A tyrosine in a glycine-rich loop is the most distinctive residue of the site considered here, which also takes in neighbouring helices. The target is a post-transcriptional regulator from Vagococcus carniphilus, or possibly one domain of it, and the binder is a 117-residue nanobody.

Target: MTKISRTKRWLLKSVVKDWLNNLASNGYQGVTENDVWEYLCEYRWKKSSPETIALIKEDIEKMTPNEFFDYQQMKAMMTNDCQNIDDLM

Starting binder: EVQLVESGGGLVQPGGSLRLSCVGSGRYFRNGAMGWYRQAPGQEPEFLARILGPRILQYADSVKGRFTISRDLAKSTVYLQMDYLKPEDTAVYYCNADIGMRSFDAWGQGTQVTVSS

Modelled complex:
């Protein structure tokens, strides 16, 4: 898991907000800034983040809704699998 | 295996409301994506709404503001509240589930909604 400093998160807040606004224009609701940061830090940038603010902005702007929602679906399915142990057969 | 059972369709006057229900069963159902589609005779299927997990929602522009998707995870049930219904909303409404298995979604049998004076 890659950590991003609070200062970098603060500086990048508008980029994440703009990405979320684009998501909303495509009909999506209920996605928070924390959901985006979880995806970035725990999955997309698992090994390392881009090194500069400019490169981080570019990577966030390239992020597609499909990539993000594939992660959300995978995470939801993993939780459900643990709860359905009795259904394994 | 995933099984979906839709209910709540019927005849309603323009301006009226209906609430559709979709009850699911089987493994992998509770937290996966669930959605509603409709198909009128001779038309392509139309996406209406989707819910992923407990809170991430998507609506088609054609129904935004009039239809509301919601979910009761404890009951494995997804709802579609339809308000201000119009004759153009007349169709068979289908529930579907994306269970993350081999590219095929599960679908219900469909429930007829007819909006007519």
């Amino acid at each position: 898991m890659t950590k991003i400093s609070r200062t970098k998160r603060w500086l990048l807040k508008s980029v994440v907000k703009d990405w979320l606004n684009n998501l909303a224009s495509n009909g999506y609701q209920g996605v928070t800034e924390n959901d985006v940061w979880e995806y970035l830090c725990e999955y997309r940038w698992k090994k390392s983040s881009p090194e500069t603010i400019a490169l981080i902005k570019e990577d966030i702007e390239k992020m597609t809704p499909n990539e993000f929602f594939d992660y959300q679906q995978m995470k939801a399915m993993m939780t459900n699998d643990c709860q359905n142990i009795d259904d394994l057969m | 295996e995933v099984q979906l059972v839709e209910s709540g369709g019927g005849l309603v006057q323009p301006g009226g409301s209906l609430r559709l229900s979709c009850v699911g069963s089987g493994r992998y159902f509770r937290n996966g994506a669930m959605g509603w589609y409709r198909q009128a005779p001779g038309q392509e299927p139309e996406f209406l709404a989707r819910i992923l997990g407990p809170r991430i929602l998507q609506y088609a522009d054609s129904v935004k503001g009039r239809f509301t998707i919601s979910r009761d995870l404890a009951k494995s049930t997804v709802y579609l509240q339809m308000d201000y219904l119009k004759p153009e909303d007349t169709a068979v409404y289908y529930c579907n589930a994306d269970i993350g298995m081999r590219s095929f979604d599960a679908w219900g049998q469909g429930t007829q909604v007819t909006v007519s004076s």

All structures, and all judgements of whether binding rises, falls or holds, come from computation rather than measurement. Numbering is sequential along each chain, not by an antibody scheme. Each design adds substitutions to the template, the best binder so far, and they are carried forward only if predicted binding improves. The first template is the starting binder, which cannot be placed reliably on the target.

## Design 1

In CDR1, the substitutions are arginine 27 to isoleucine and tyrosine 28 to valine; neither original residue has a known partner. After them, the binder is predicted to bind more loosely. Its position remains uncertain, so no contact explains the decline.

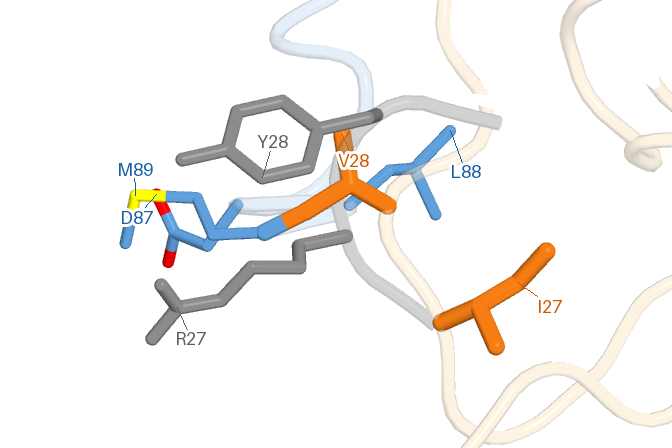
Arginine 27 to isoleucine and tyrosine 28 to valine, with the old binder laid onto the new pose, showing old side chains in gray, new ones in orange and target Asp87, Leu88 and Met89 in blue. Throughout, dashed lines are the polar contacts of just the one model drawn; the description keeps to bonds found in a majority of the models.

## Design 2

If the binder is given glycine 32 to asparagine and arginine 55 to leucine, both at positions without established contacts, it is expected to bind the target worse. The pair costs a flexible residue and a positive charge, but no dependable structure shows whether either matters.

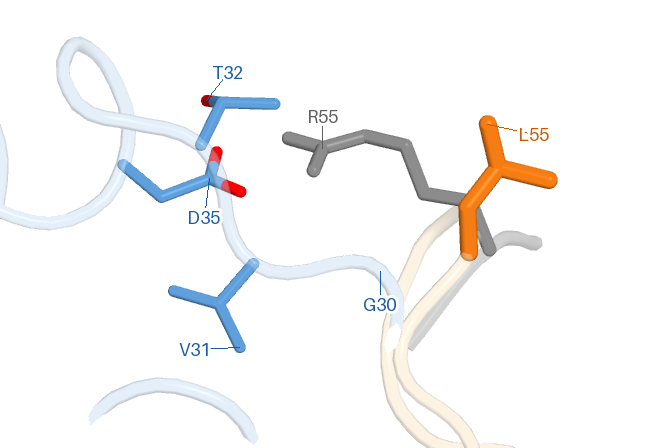
Arginine 55 to leucine, with target Gly30, Val31, Thr32 and Asp35.

## Design 3

Leucine 57 to threonine in CDR2 accompanies glycine 100 to proline in CDR3, again with no known contacts at stake. Our model estimates that the pair leaves binding about the same. How the binder sits is still unresolved.

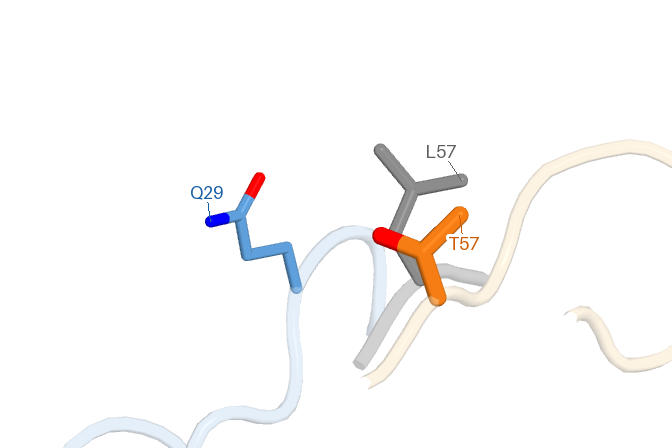
Leucine 57 to threonine, with target Gln29.

## Design 4

In this still unplaced binder, arginine 30 to glutamine, leucine 57 to lysine and tyrosine 59 to phenylalanine together are predicted to have little effect on binding. No clear interface emerges.

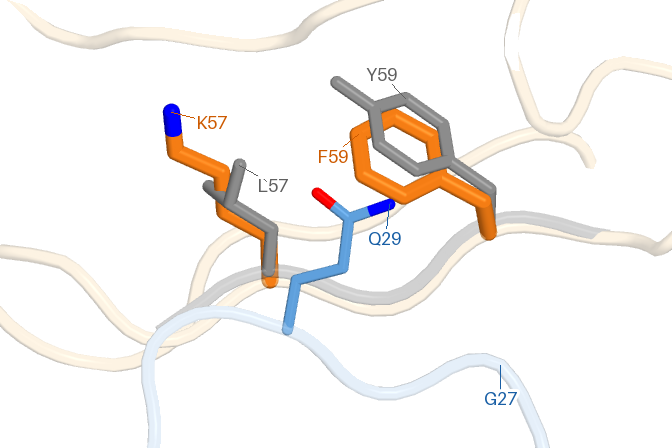
Tyrosine 59 to phenylalanine and leucine 57 to lysine, with target Gly27 and Gln29.

## Design 5

The substitutions are asparagine 31 to serine in CDR1 and leucine 52 to histidine in CDR2, where the template's contacts are unknown. The resulting binder is predicted to bind more loosely. With its orientation undetermined, the cause is unclear.

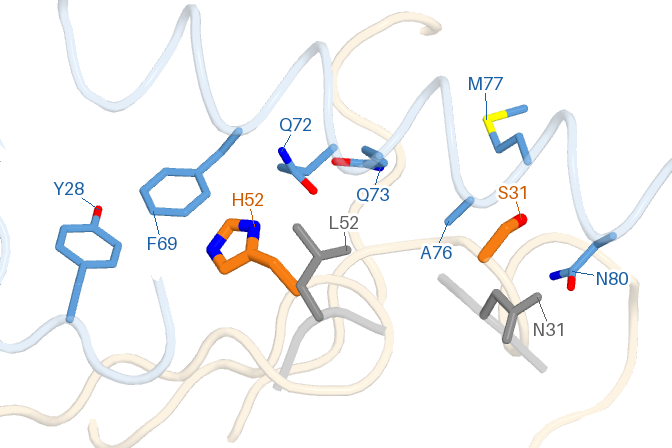
Asparagine 31 to serine and leucine 52 to histidine, with target residues including Phe69, Gln73 and Ala76.

## Design 6

Neither residue replaced by glutamine 58 to lysine and glycine 100 to arginine has an assigned partner. Given both substitutions, the binder is expected to bind the target better, and it becomes the template.

A defined complex now appears. Binder Lys58 lies against Gly27 and Tyr28 of the target loop, while binder Arg100 rests on target Asn66 and forms a salt bridge with target Asp70. The two long side chains may anchor CDR2 and CDR3 at separate points, although their shares of the gain cannot be separated.

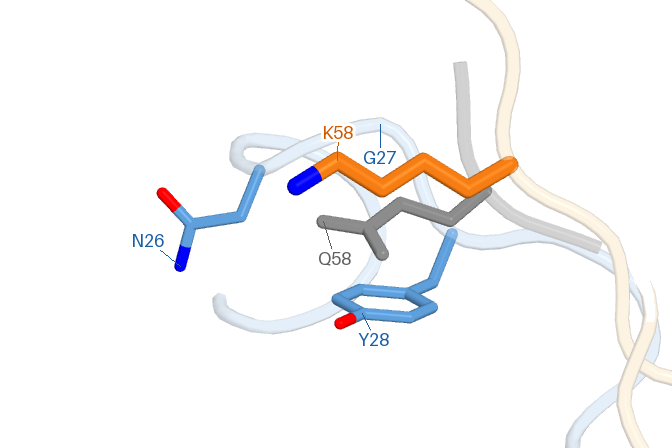
Glutamine 58 to lysine, with target Asn26, Gly27 and Tyr28.

## Design 7

This design combines proline 54 to glycine, leucine 57 to alanine and lysine 58 to glutamine. Binder Pro54 has no steady partner, Leu57 hydrogen-bonds backbone to backbone with target Gln29, and Lys58 lies on target Gly27 and Tyr28. Our model estimates that the trio diminishes binding. The defined pose is lost, perhaps because the lysine is gone or because glycine loosens CDR2.

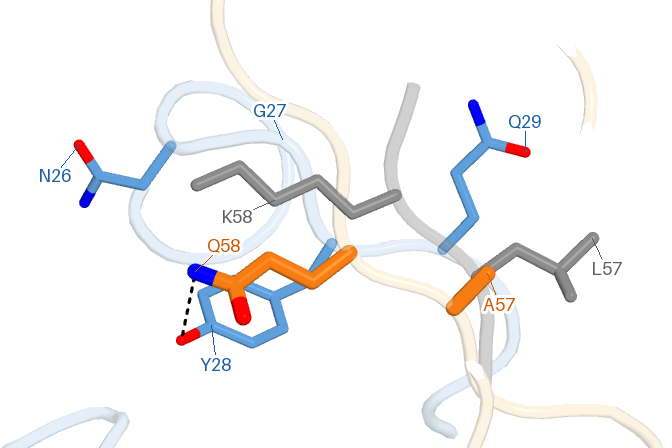
Lysine 58 to glutamine and leucine 57 to alanine, with target Asn26 through Gln29.

## Design 8

Tyrosine 59 to arginine replaces a ring touching target Gln29, and arginine 100 to asparagine replaces the partner of target Asn66 and Asp70. In this binder, the pair is predicted to reduce binding greatly. No reliable arrangement survives. Short, neutral asparagine cannot make the salt bridge, a plausible cause, though position 59 may contribute.

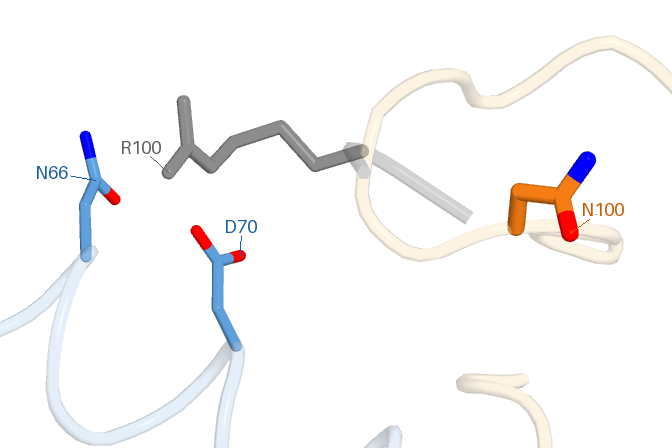
Arginine 100 to asparagine, laid onto the earlier design's pose, with target Asn66 and Asp70.

## Design 9

The substitutions are asparagine 31 to alanine, leucine 57 to threonine and arginine 102 to leucine. Binder Asn31 touches target Ala76 and hydrogen-bonds to its backbone, Leu57 pairs with the target Gln29 backbone, and Arg102 has no lasting contact. After all three, the binder is predicted to bind tighter and becomes the template.

Binder Ala31 nestles against target Ala76 and Met77, and Leu102 also reaches Met77. The backbones of binder Ala31 and Arg100 gain hydrogen bonds to target Gln73. Binder Thr57 keeps the backbone pairing, which needs no particular side chain, while Tyr59 loses its packing against target Gln29. Nonpolar cover for the target methionine may explain the gain.

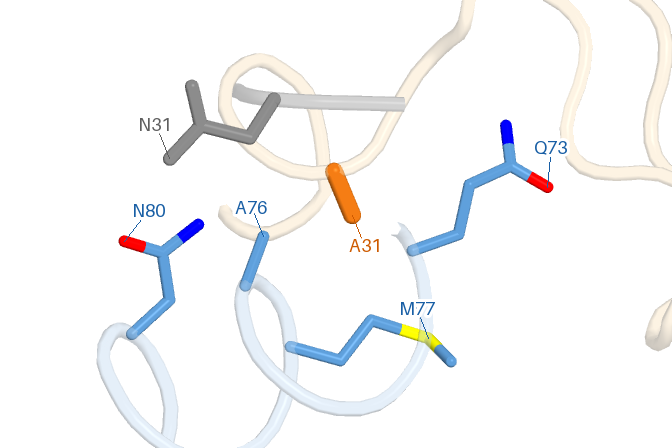
Asparagine 31 to alanine, with target Gln73, Ala76, Met77 and Asn80.

## Design 10

Alanine 33 to leucine alters a residue grazing target Gln73, and leucine 52 to threonine one seated on target Phe69 and Gln73. With both, the binder is expected to bind the target worse. Binder Leu33 gains nothing, Thr52 only brushes target Phe69 and Gln72, and binder Arg30 leaves target Asn80. Threonine is probably too short to cover the phenylalanine ring.

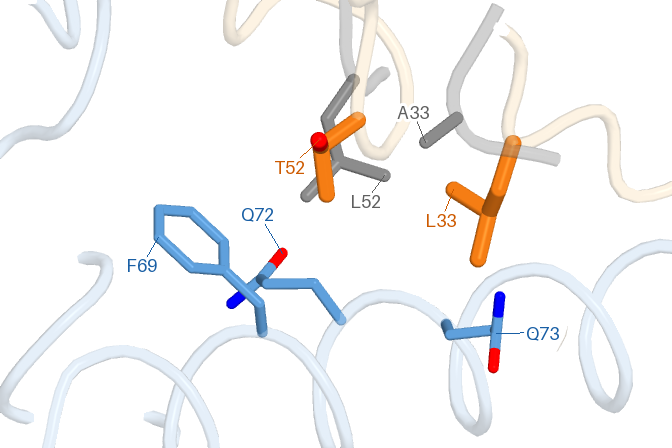
Leucine 52 to threonine and alanine 33 to leucine, with target Phe69, Gln72 and Gln73.

## Design 11

Arginine 55 to alanine is paired with arginine 100 to asparagine. Binder Arg55 bonds to target Asp35 and the Gly30 backbone, while Arg100 engages target Asn66, Asp70 and Gln73. Our model estimates that binding falls sharply. The binder can no longer be placed, consistent with losing the salt bridges to both aspartates at once.

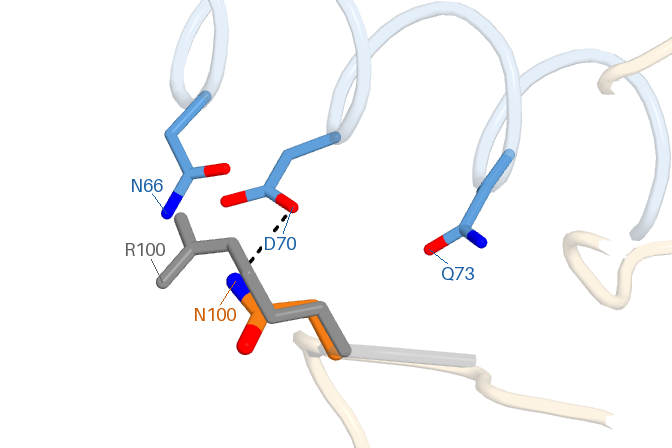
Arginine 100 to asparagine, with target Asn66, Asp70 and Gln73.

## Design 12

Here the substitutions are tyrosine 28 to phenylalanine, leucine 52 to methionine and isoleucine 56 to glutamate. The original residues lie, respectively, on target Met77, on Phe69 and Gln73, and on Val31 and Phe69. Together the three are predicted to reduce binding severely, and the pose becomes uncertain. Glutamate is the likeliest culprit, since it brings a negative charge to a hydrophobic patch near target Asp35, but it is not tested alone.

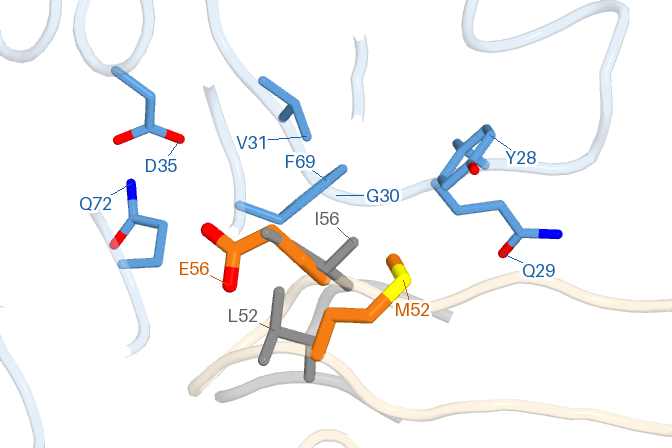
Isoleucine 56 to glutamate and leucine 52 to methionine, with target residues including Val31, Asp35 and Phe69.

## Design 13

This design makes arginine 27 to lysine, arginine 55 to glycine and leucine 102 to glycine. The binder's Arg27 backbone bonds to target Asn80, Arg55 holds target Gly30 and Asp35, and Leu102 touches target Met77. Afterwards the binder is predicted to bind more loosely.

Binder Lys27 and Gly102 have no steady partners, and Gly55 merely skims target Gln29 and Gly30. The binder shifts: its Leu52 and Ile56 meet target Tyr28, and its Arg30 replaces its Tyr28 and Ala31 on target Met77. These contacts apparently cannot make up for the lost salt bridge and packing.

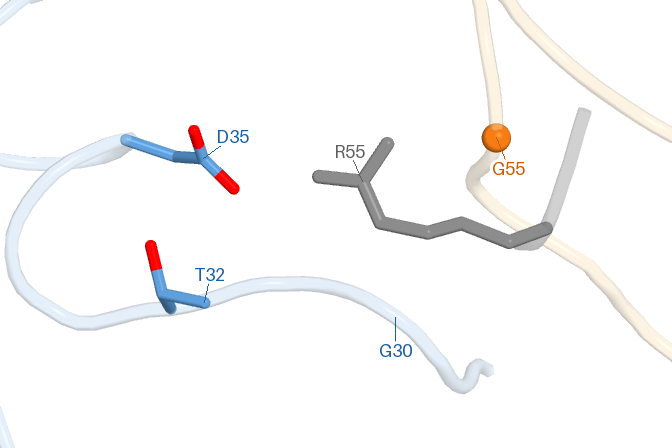
Arginine 55 to glycine, with target Gly30, Thr32 and Asp35.

## Design 14

Methionine 34 to isoleucine affects a residue with no steady target contact, and arginine 55 to lysine the partner of target Gly30 and Asp35. Given both, the binder is expected to bind the target better, and it becomes the template.

Binder Lys55 keeps the Asp35 salt bridge without the Gly30 hydrogen bond, which suggests that charge is the important feature. Binder Ile34 stays off the interface, and Arg27 gains contact with target Met77. These small differences do not clearly explain the improvement.

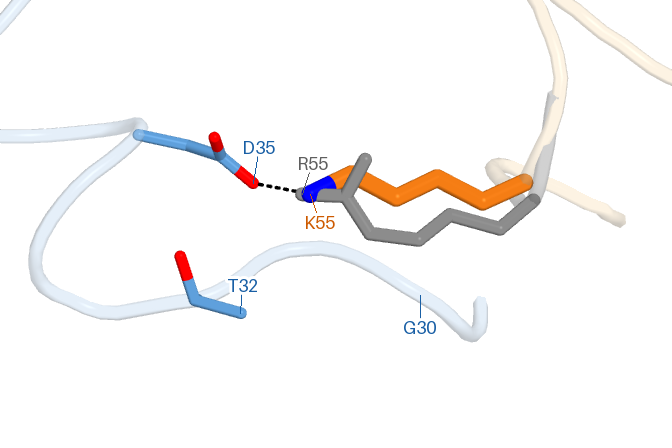
Arginine 55 to lysine, with target Gly30, Thr32 and Asp35.

## Design 15

The substitutions are tyrosine 28 to glycine, isoleucine 99 to proline and arginine 100 to serine. Binder Tyr28 rests on target Met77, Ile99 grazes target Gln73 and Met77, and Arg100 engages target Asn66, Asp70 and Gln73. Our model estimates a large loss of binding. As with every replacement of Arg100, no dependable pose remains, though the missing ring and a proline-constrained CDR3 could also contribute.

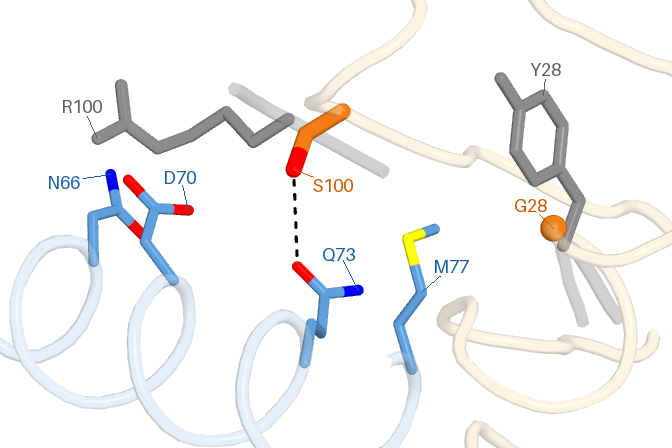
Arginine 100 to serine and tyrosine 28 to glycine, with target Asn66, Asp70, Gln73 and Met77.

## Design 16

Lysine 55 to arginine changes the partner of target Asp35, and phenylalanine 104 to glutamate a residue without steady target contact. In this binder, the pair is predicted to reduce binding.

Binder Arg55 keeps the salt bridge and regains the target Gly30 backbone, while Glu104 finds no partner. Binder Leu52 loses target Gln73, Met101 trades target Asp70 for Met77, and Arg27 trades target Met77 for Asn80. Lysine may suit position 55 better, or losing the phenylalanine may unsettle CDR3.

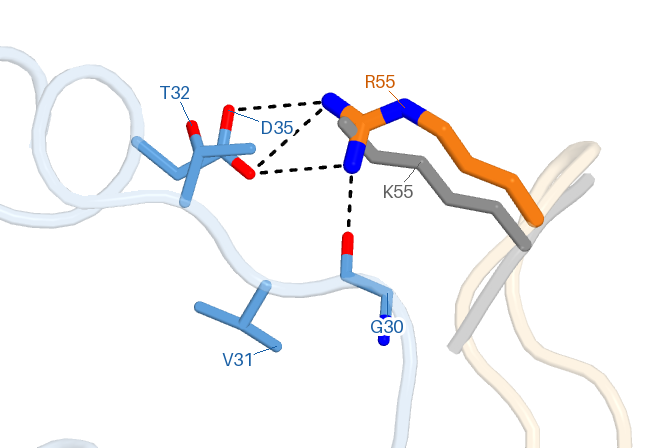
Lysine 55 to arginine, with target Gly30, Val31, Thr32 and Asp35.

## Design 17

Arginine 30 to tyrosine replaces a residue now salt-bridged to target Asp81, and leucine 52 to valine one lying on target Phe69 and Gln73. After both, the binder is predicted to bind more loosely.

Binder Tyr30 only grazes target Ala76, and Val52 target Phe69 and Gln72. Binder Arg50 gains a hydrogen bond to target Tyr28, but Arg27 leaves target Met77, and Ala31 and Arg100 lose their backbone bonds to target Gln73. Like threonine, valine seems too short for position 52, and the lost salt bridge may add to the cost.

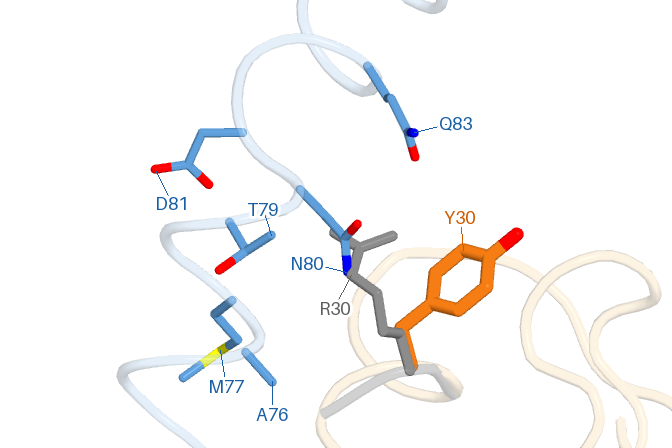
Arginine 30 to tyrosine, with target residues including Ala76, Asn80 and Asp81.

## Design 18

Tyrosine 59 to phenylalanine and isoleucine 99 to arginine replace residues that lightly touch target Gly27, and target Gln73 and Met77, respectively. Given these, the binder is expected to bind the target far worse.

Both new side chains remain marginal. Binder Ile56 gains target Gln72, but Ala31 and Arg100 again lose their backbone bonds to target Gln73. A bulky charge at position 99 may disturb that region, although the contacts hardly account for so large a drop.

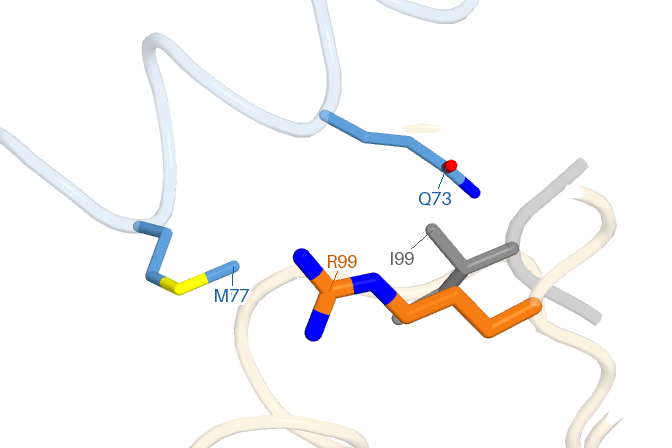
Isoleucine 99 to arginine, with target Gln73 and Met77.

## Design 19

Alanine 33 to threonine and arginine 50 to lysine change residues that just reach target Gln73 and Tyr28, respectively. Our model estimates that the pair boosts binding, and both are kept.

Binder Thr33 hydrogen-bonds to target Gln73, as leucine at that position could not through its side chain, while binder Ala31 gives up its own bond there. Binder Lys50 lies against target Tyr28 and hydrogen-bonds to it, and Lys58 gains a bond to the target Asn26 backbone. Turning two glancing contacts into specific ones probably underlies the gain.

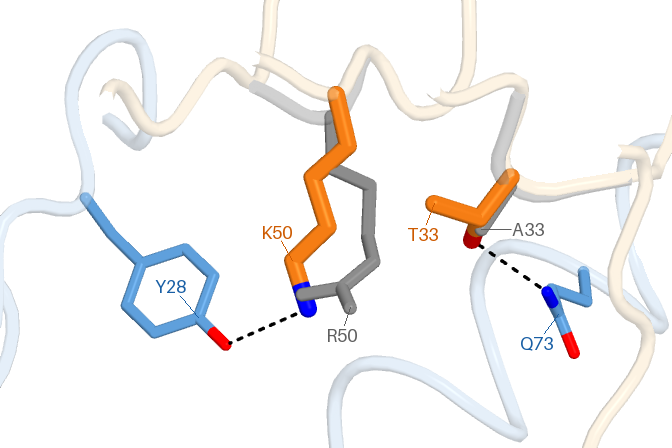
Arginine 50 to lysine and alanine 33 to threonine, with target Tyr28 and Gln73.

## The best design

Design 19 is the best overall, combining its substitutions with those of designs 6, 9 and 14. It is predicted to bind far better than the starting binder, with moderate confidence in the modelled interface.

Final binder: EVQLVESGGGLVQPGGSLRLSCVGSGRYFRAGTIGWYRQAPGQEPEFLAKILGPKITKYADSVKGRFTISRDLAKSTVYLQMDYLKPEDTAVYYCNADIRMLSFDAWGQGTQVTVSS

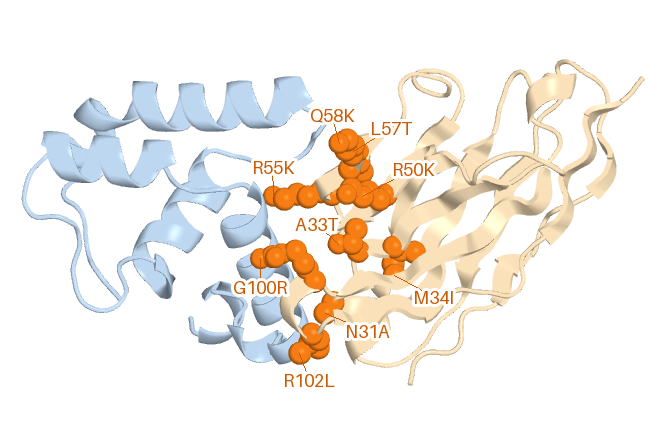
The whole final complex, with the target pale blue, the binder pale orange and side chains that differ from the start as orange spheres.

Because substitutions are always tested in groups, preferences at single positions are inferences. The predictions favor positive charges facing the target's aspartates: binder Arg100 at Asp70 and Lys55 at Asp35. Along the target loop they favor binder Lys50 and Lys58 around Tyr28, with the backbone of binder position 57 paired to Gln29.

They also favor hydrophobic cover, with binder Leu52 on target Phe69, Ile56 on target Val31, and a small Ala31 on target Ala76 and Met77, the latter shared with binder Arg27 and Tyr28. Target Gln73 appears best served by hydrogen bonds from binder Thr33 and the CDR3 backbone, with binder Ile99 and Met101 packed alongside.

On the binder, the predictions argue against removing the charge at 55 or 100, shortening Leu52, placing an acid at 56, and putting arginine or proline at 99.